# Reshaping a minibinder against GTP cyclohydrolase-2

A tyrosine projects from a helix of *Campylobacter hominis* GTP cyclohydrolase-2, where it meets both helices of an 80-residue minibinder. All structures and effects here are computational: a prediction model's rating of the interface, rather than an experiment, settles each outcome.

Target sequence: MNIEISNVAKLPSRFGMFKVQAFKEDEKEHLVIIKEPYKEPVNIRIHSECLTGDAIGSLKCDCRDQLEESLKFIEKNGGMVIYLRQEGRNIGLFNKINAYNLQDKGLDTIEANHQLGFKTDERTYEIVDFILKYYKIKSINLLTNNPKKLMGLHNVKVAARVPIIIKPNKFNEKYLQTKKNEMGHLLDDNKKA

Starting binder: QTLLEGYERLERELEQMLRELERYQARQRAEMRRNAGSMSAAEQRRARAQDARIQELIDELQDDLAEVRFSVEYLRRQAQ

The predicted pose of the binder on its target:
Amino acid sequence: MNIEISNVAKLPSRFGMFKVQAFKEDEKEHLVIIKEPYKEPVNIRIHSECLTGDAIGSLKCDCRDQLEESLKFIEKNGGMVIYLRQEGRNIGLFNKINAYNLQDKGLDTIEANHQLGFKTDERTYEIVDFILKYYKIKSINLLTNNPKKLMGLHNVKVAARVPIIIKPNKFNEKYLQTKKNEMGHLLDDNKKA
Amino acid sequence: QTLLEGYERLERELEQMLRELERYQARQRAEMRRNAGSMSAAEQRRARAQDARIQELIDELQDDLAEVRFSVEYLRRQAQ
Repeated sequence: MNIEISNVAKLPSRFGMFKVQAFKEDEKEHLVIIKEPYKEPVNIRIHSECLTGDAIGSLKCDCRDQLEESLKFIEKNGGMVIYLRQEGRNIGLFNKINAYNLQDKGLDTIEANHQLGFKTDERTYEIVDFILKYYKIKSINLLTNNPKKLMGLHNVKVAARVPIIIKPNKFNEKYLQTKKNEMGHLLDDNKKA
Repeated sequence: QTLLEGYERLERELEQMLRELERYQARQRAEMRRNAGSMSAAEQRRARAQDARIQELIDELQDDLAEVRFSVEYLRRQAQ
């Protein structure tokens, strides 16, 4: 794994003033977004690229909302967002769009990836260990909504997991209606059988 | 309505949906066991496929509920 590290730059953002530094892992250019001051345990969000969500506002995921709330969180509390260029759980955008096409035809996410010859999740996190070691971070608060998140981080202590709170009305109503519809269709299909 | 109240409502809704799905799946699995000797291969395949679809939704809702409960517990601590 060949890693090149950029100089630090200041980046004004609608979410605040940050410092940024890029880590080039082979052909992938990851971005670390930093708000000082911070102290251990350092608030860390590990965000995998989702171009359709982050840039286009796709409604297939809440990636953009999670990114935005993470940036607001570190602006207030200090810490880092580590933006990983691992699009489509590391299968890439091209393959992600082909998987969406198969899902449009009725395959679930797992079957679509298998038909294209990929595992469900091709992501690796060795670059995160490198980045945290570079900044000499030994203890973190991991910003994640998964209370059992396992990142495979070997050189740092995860002192706590902190959820990313997104305002509920937008997600509660739409999310629940979608799940109730899925449940209704599933049970209705069985009655016809 | 507070953030906490919103997440608590979501928690209750997910719990109710899970109970309904789990009860339905249990009934379907019991029916398959009772009828195993009289089911055609095609009927068995359809029943297994339907059970897999139900299980996928159950697994998804269980994961979502765990995330909601994590947020509820966090928000409760912040309100102390």

That tyrosine, Tyr175, belongs to a largely helical stretch of the target that includes Lys179, Met183 and Leu186. Beside it lies a surface of strand and loops, including Pro147 and Arg161 through Pro168. Throughout, residues numbered above 100 are the target's and the rest are the binder's.

Each step makes one or more replacements in the running best, initially the starting binder. They are carried forward only if the variant scores above it.

## Step 1: L57R + A66S + E67F

With L57R + A66S + E67F, computed binding drops sharply. On the binder's second helix, Leu57 originally rests against Met183 and Leu186, Ala66 grazes Pro147, and Glu67 meets Asn145 and Asn146. The variant cannot be placed reliably on the target. A phenyl ring may suit the polar asparagines poorly, but no one replacement can be blamed.

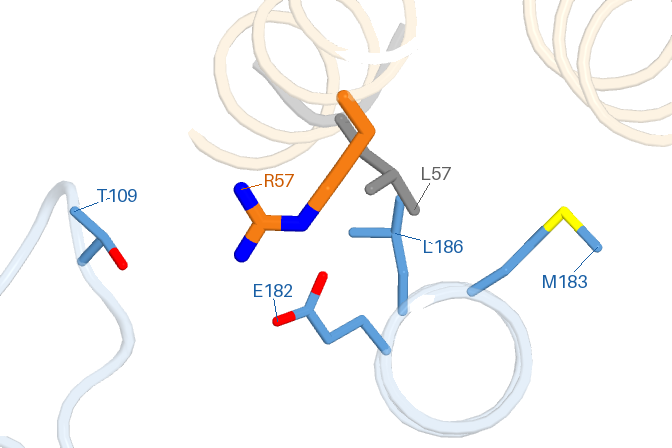
L57R near target Glu182, Met183 and Leu186, with the old side chain gray, the new one orange and target residues blue. These views use one predicted model apiece and draw its polar contacts as dashes; only those that persist from model to model count as bonds in the text.

## Step 2: E13Y

E13Y scores below the running best. Glu13, on the first helix, lies against Leu176 and forms a salt bridge with Lys180. Tyrosine touches both but carries no charge, which suggests that the ion pair is worth more here than aromatic packing.

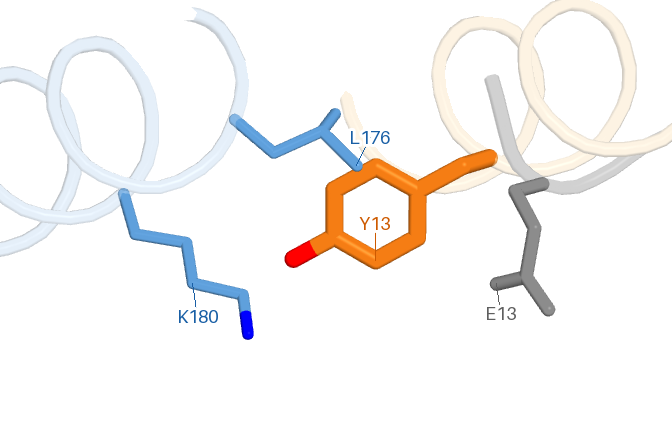
E13Y beside target Leu176 and Lys180.

## Step 3: G6Q

G6Q is expected to reduce affinity. Gly6, on the first helix, skims Pro168 and Asn172, while the much longer glutamine still only brushes Pro168. Nearby, Leu10 trades Tyr175 for Phe171, and the second helix gains some packing. These mixed shifts do not clearly explain the decline.

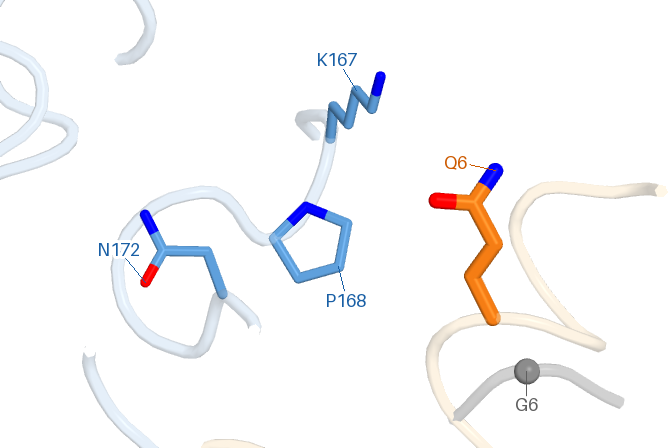
G6Q with target Lys167, Pro168 and Asn172.

## Step 4: A66F + F70M + Y74K

A66F + F70M + Y74K scores far below the running best. Phe70 normally spans Asn145, Pro147, Arg161, Val162 and Pro163, and Tyr74, a turn further along the second helix, covers Val162, Pro163 and Ile165. No dependable binding mode emerges. Losing both rings may leave this largely nonpolar patch poorly covered, though added bulk at position 66 could also interfere.

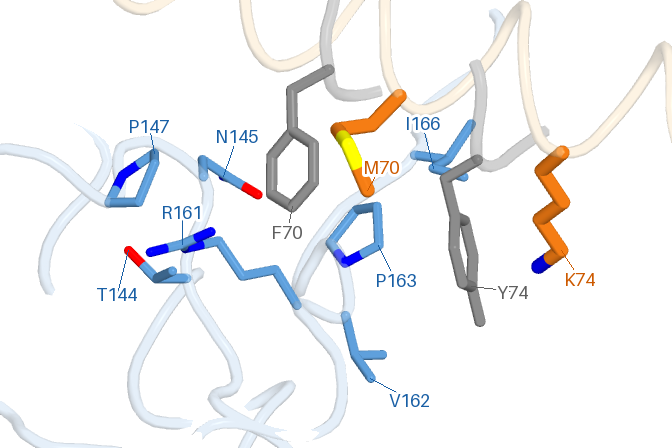
F70M and Y74K near target Pro147, Arg161, Val162 and Pro163.

## Step 5: E20Q + R53E + F70Y

Computed binding goes down with E20Q + R53E + F70Y. Gln20 settles against Met183, and Glu53 keeps the Leu186 contact despite the charge reversal. Tyr70 gains a hydrogen bond to the Arg161 backbone but leaves Asn145 and Val162. Elsewhere, Tyr7 and Tyr24 lose their hydrogen bonds to the target, so the losses may outweigh the new bond.

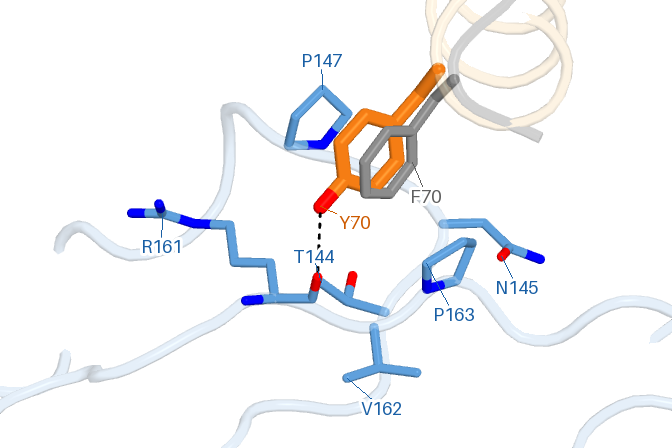
F70Y among target Asn145, Pro147, Arg161, Val162 and Pro163.

## Step 6: M17F + L57M + D64V

The combination M17F + L57M + D64V is expected to reduce affinity. Phe17 retains methionine's partners, Lys179, Lys180 and Met183, whereas Met57 leaves Met183 and Leu186 for Glu182. Val64 still touches Tyr175 but cannot accept its hydrogen bond, a role Glu60 takes over. Leu10 and Leu14 also lose Tyr175 and the Glu13 salt bridge breaks, hinting that the first helix sits less well.

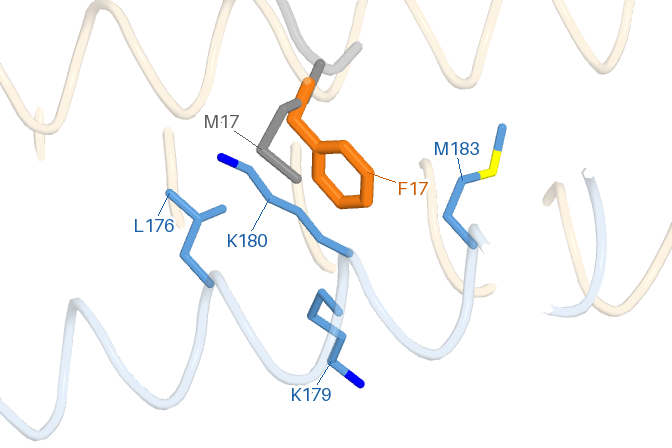
M17F beside target Leu176, Lys179, Lys180 and Met183.

## Step 7: L57K

L57K leaves computed binding essentially unchanged, so leucine stays. Lysine gives up Met183 but keeps Leu186 and forms salt bridges with Asp108 and Glu182. It also approaches the positive Lys179. Repulsion and lost packing plausibly cancel the benefit of the new ion pairs.

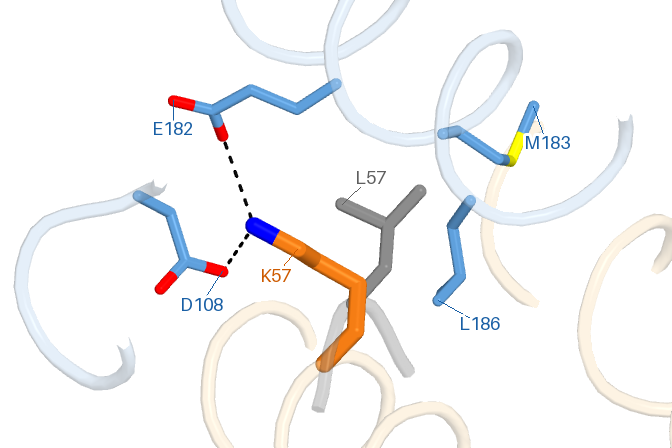
L57K with target Asp108, Glu182, Met183 and Leu186.

## Step 8: L10Q + L14M + R53Y

L10Q + L14M + R53Y sends computed binding far down. In the running best, Leu10 and Leu14 both lean on Tyr175, Leu10 also reaches Leu176, and Arg53 lies along Leu186. The variant's placement is too uncertain to read contacts from. A polar amide in the nonpolar cluster around Tyr175 is one possible cause.

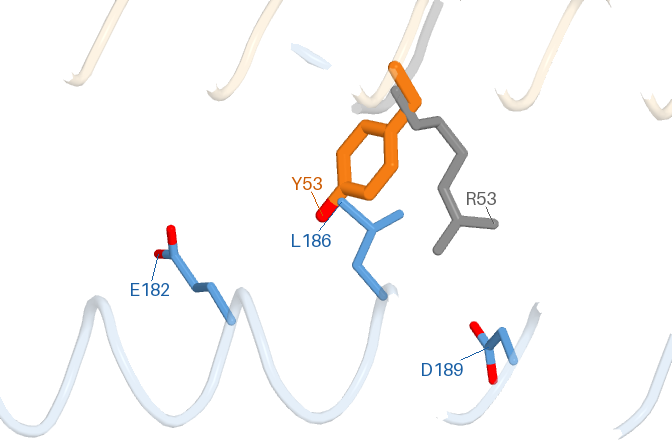
R53Y near target Glu182, Leu186 and Asp189, with the variant overlaid on the earlier design's pose.

## Step 9: E20D + R53E + F70S

A large loss of affinity is predicted for E20D + R53E + F70S. Glu20 has only marginal contact to begin with, while Arg53 touches Leu186 and Phe70 bridges Pro147 and Pro163. The prediction finds no convincing complex. Serine is probably too small to stand in for the ring, although the other replacements may contribute.

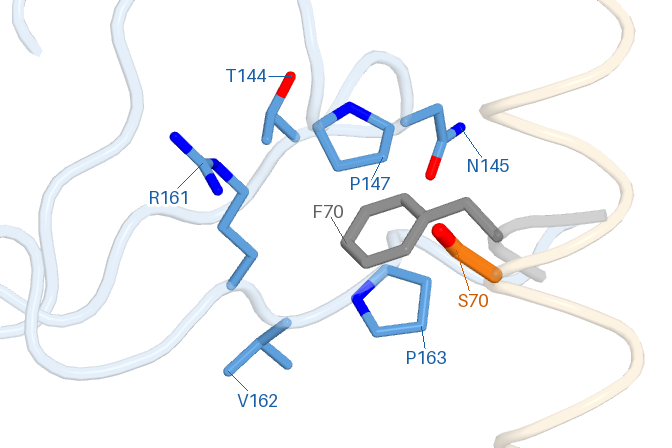
F70S facing target Asn145, Pro147, Arg161 and Pro163.

## Step 10: F70D

On its own, F70D scores below the running best. Aspartate forms a salt bridge with Arg161 but surrenders Asn145, Pro147, Val162 and Pro163. Because the replacement is isolated, it offers direct evidence that this patch prefers broad packing to a charge pair.

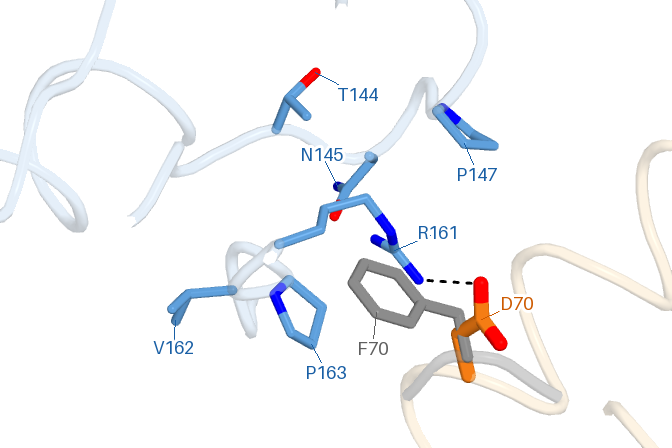
F70D beside target Pro147, Arg161, Val162 and Pro163.

## Step 11: L14R + L61A + L75T

Computed binding falls with L14R + L61A + L75T. Arg14 keeps the contact with Tyr175, but the shorter Ala61 no longer reaches Lys179, and Thr75 only grazes Ile165, where leucine packs. Asp64 gains a salt bridge to Lys179, while Glu13 loses its own and Leu10 leaves Tyr175 and Leu176 for Pro168. Thinner hydrophobic packing is a likely explanation.

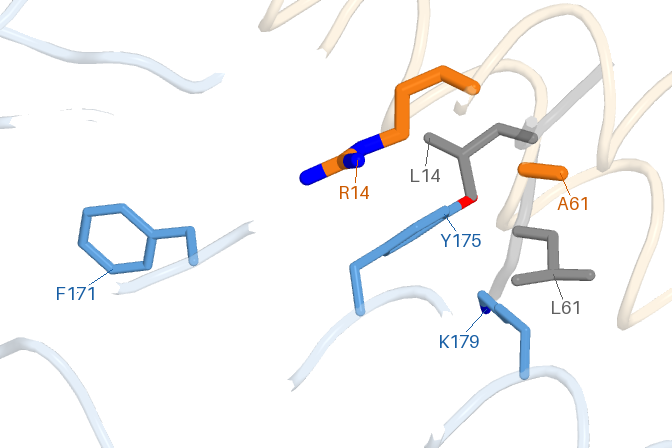
L14R and L61A around target Phe171, Tyr175 and Lys179.

## Step 12: E67S + F70L + L75A

The variant E67S + F70L + L75A scores far below the running best. Each replacement shrinks a second-helix side chain: Glu67 at Asn145 and Asn146, Phe70 across Pro147 and Pro163, and Leu75 at Ile165. With no trustworthy arrangement predicted, a cumulative loss of contact surface can only be inferred.

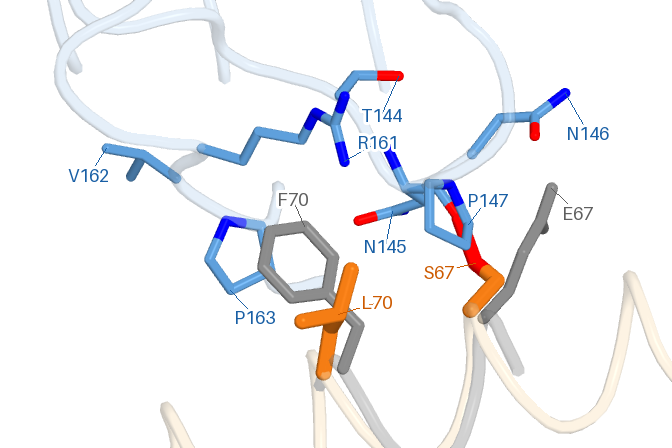
F70L and E67S near target Asn145, Asn146, Pro147 and Pro163.

## Step 13: L3Y

L3Y is expected to enhance affinity, and the variant becomes the running best. Near the start of the first helix, tyrosine meets the same loop residues as leucine: Ile165, Lys167 and Pro168. Its broad ring may cover them more fully, though the unchanged partners leave the reason open.

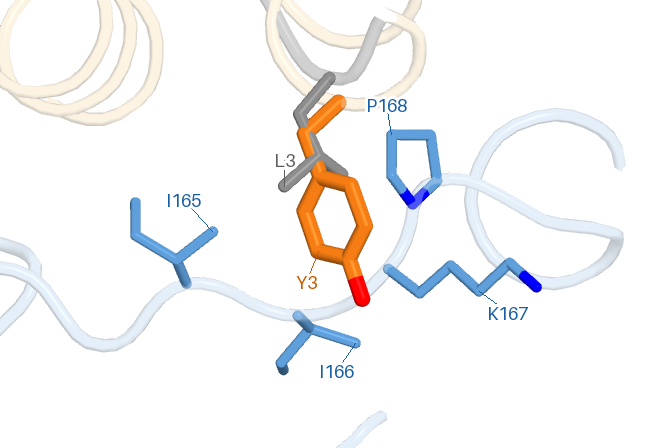
L3Y along target Ile165, Ile166, Lys167 and Pro168.

## Step 14: E20A + F70H + S71I

Adding E20A + F70H + S71I to the Tyr3 design lowers computed binding. Ala20 loses a faint contact with Met183, while Ile71 packs against Asn145 and Ile165, which serine hardly reaches. His70 hydrogen-bonds to the Arg161 backbone but lets go of Val162, and Gln28 loses its bond to Asn190. A more polar ring may fit this patch less well, but its effect is not isolated.

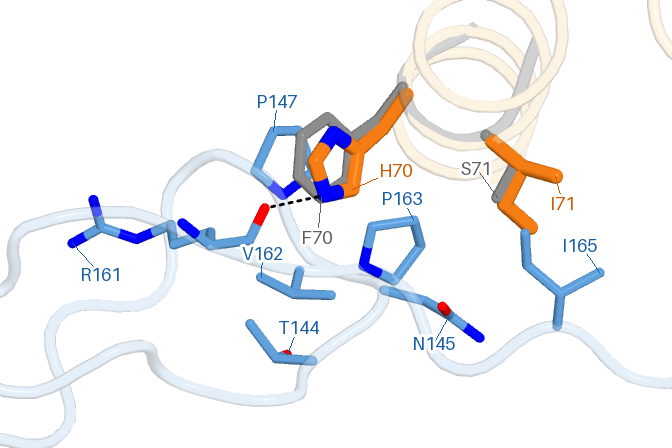
F70H and S71I with target Asn145, Arg161, Val162, Pro163 and Ile165.

## Step 15: Y7H + L14V + F70Y

Y7H + L14V + F70Y scores below the running best. His7 keeps Pro168 but loses Ile165 and the hydrogen bond to the Ile166 backbone, and Val14 scarcely reaches Tyr175. Tyr70 again bonds to the Arg161 backbone, now leaving Asn145, Pro147 and Val162. Reduced packing at any of these positions could contribute.

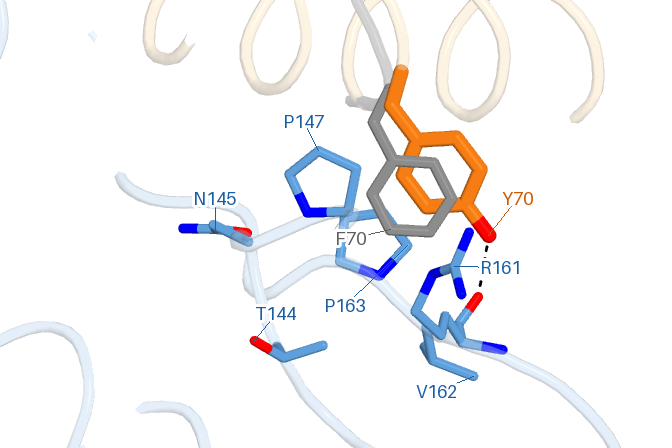
F70Y near target Asn145, Pro147, Arg161 and Val162.

## Step 16: G6M + L10I + Q50H

Computed binding goes up with G6M + L10I + Q50H, and all three join Tyr3 in the running best. Met6 packs against Pro168, which glycine only skims, and Ile10 meets Pro168 and Phe171 in place of leucine's Tyr175 and Leu176. On the second helix, His50 preserves the hydrogen bond to the Leu186 backbone and rests on that residue instead of Asn190.

Elsewhere, Tyr3 releases Pro168, Asp64 gains Phe171, and Glu67 pairs with Lys170. Better nonpolar coverage of the target loop is a plausible reason, but the gain belongs to the set.

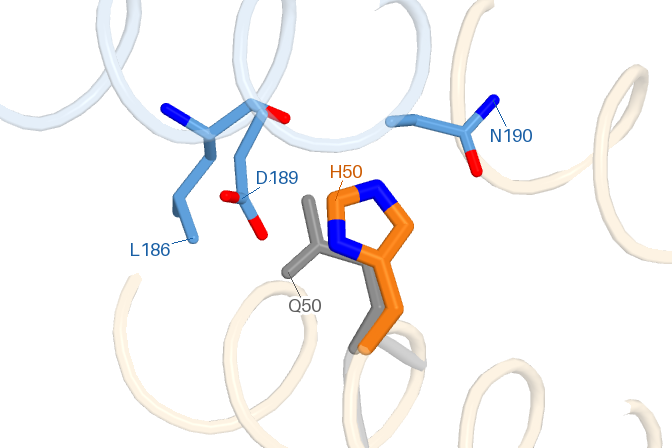
Q50H beside target Leu186, Asp189 and Asn190.

## Step 17: Y3I

Y3I is expected to reduce affinity greatly. Tyr3 now lies across Ile165, Ile166 and Lys167, whereas isoleucine holds only Lys167. Met6 and Tyr7 also lose Pro168, and Tyr7 loses its bond to the Ile166 backbone. Together with step 13, this suggests that the ring seats this end of the helix better than a branched aliphatic chain does.

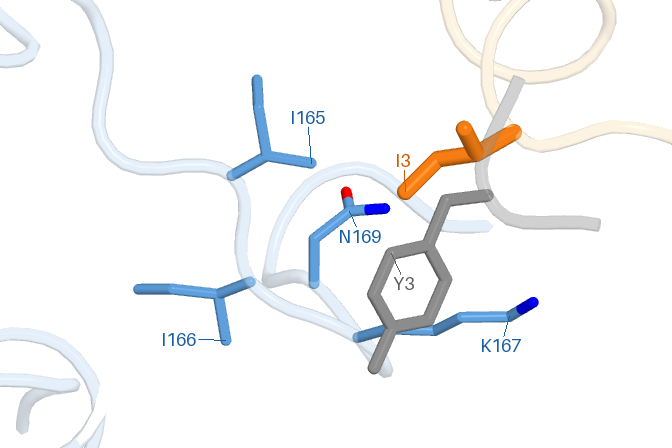
Y3I with target Ile165, Ile166, Lys167 and Asn169.

## Step 18: M6Y + R9N + F70V

M6Y + R9N + F70V scores far below the running best. Tyr6 leaves Pro168 for Lys167 and Asn169, hydrogen-bonding to Asn169 and the Phe171 backbone. Asn9 forfeits arginine's salt bridge with Glu173, and Val70 retains only Pro147 and Pro163. Tyr7 and Ile10 also come off Pro168, so the new hydrogen bonds apparently cannot repay the lost packing and charge pairing.

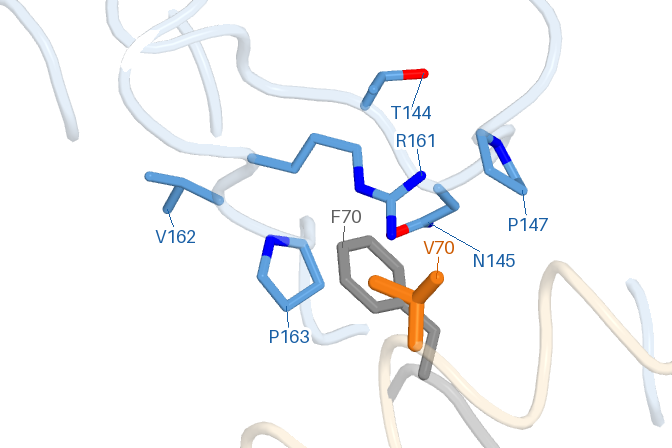
F70V among target Asn145, Pro147, Arg161 and Pro163.

## The resulting design

The best design overall comes from step 16 and carries L3Y + G6M + L10I + Q50H. It scores far above the starting binder, and its interface is predicted with confidence.

Final binder: QTYLEMYERIERELEQMLRELERYQARQRAEMRRNAGSMSAAEQRRARAHDARIQELIDELQDDLAEVRFSVEYLRRQAQ

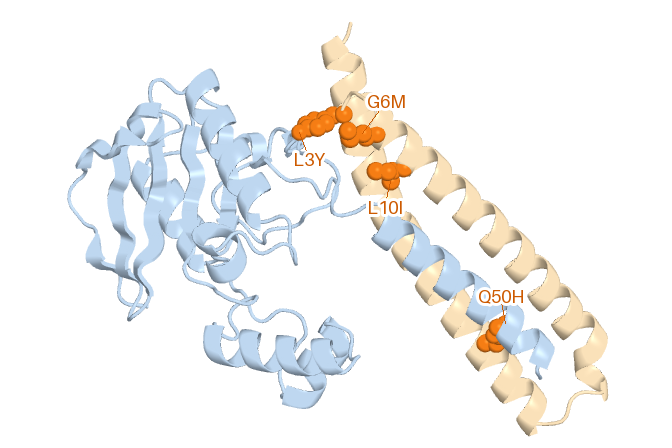
The final complex, with the target pale blue, the binder pale orange and side chains that differ from the start as orange spheres.

## What this target wants from a binder

Along the target loop from Ile165 to Phe171, the predictions favor aromatic and nonpolar side chains on the binder's first helix. Tyr3 has the clearest support. Met6 and Ile10 cover Pro168, although they are tested only together with His50, and Tyr7 supplies a hydrogen bond to the target backbone.

Over Pro147, Val162 and Pro163, they favor Phe70, with Tyr74 alongside. Every variant that replaces Phe70 scores lower, even when it gains a polar bond to Arg161, though only aspartate is tested alone.

Along the target's helical stretch, the favored design keeps Leu14, Met17, Leu21 and Leu61 for packing, and Asp64 and His50 for hydrogen bonds to Tyr175 and the Leu186 backbone. Glutamate at position 13 suits Lys180, while position 57 accepts leucine or lysine about equally.

The predictions argue against shrinking several packing residues at once, removing the charge at position 13, and trading broad nonpolar contact for an isolated hydrogen bond or salt bridge.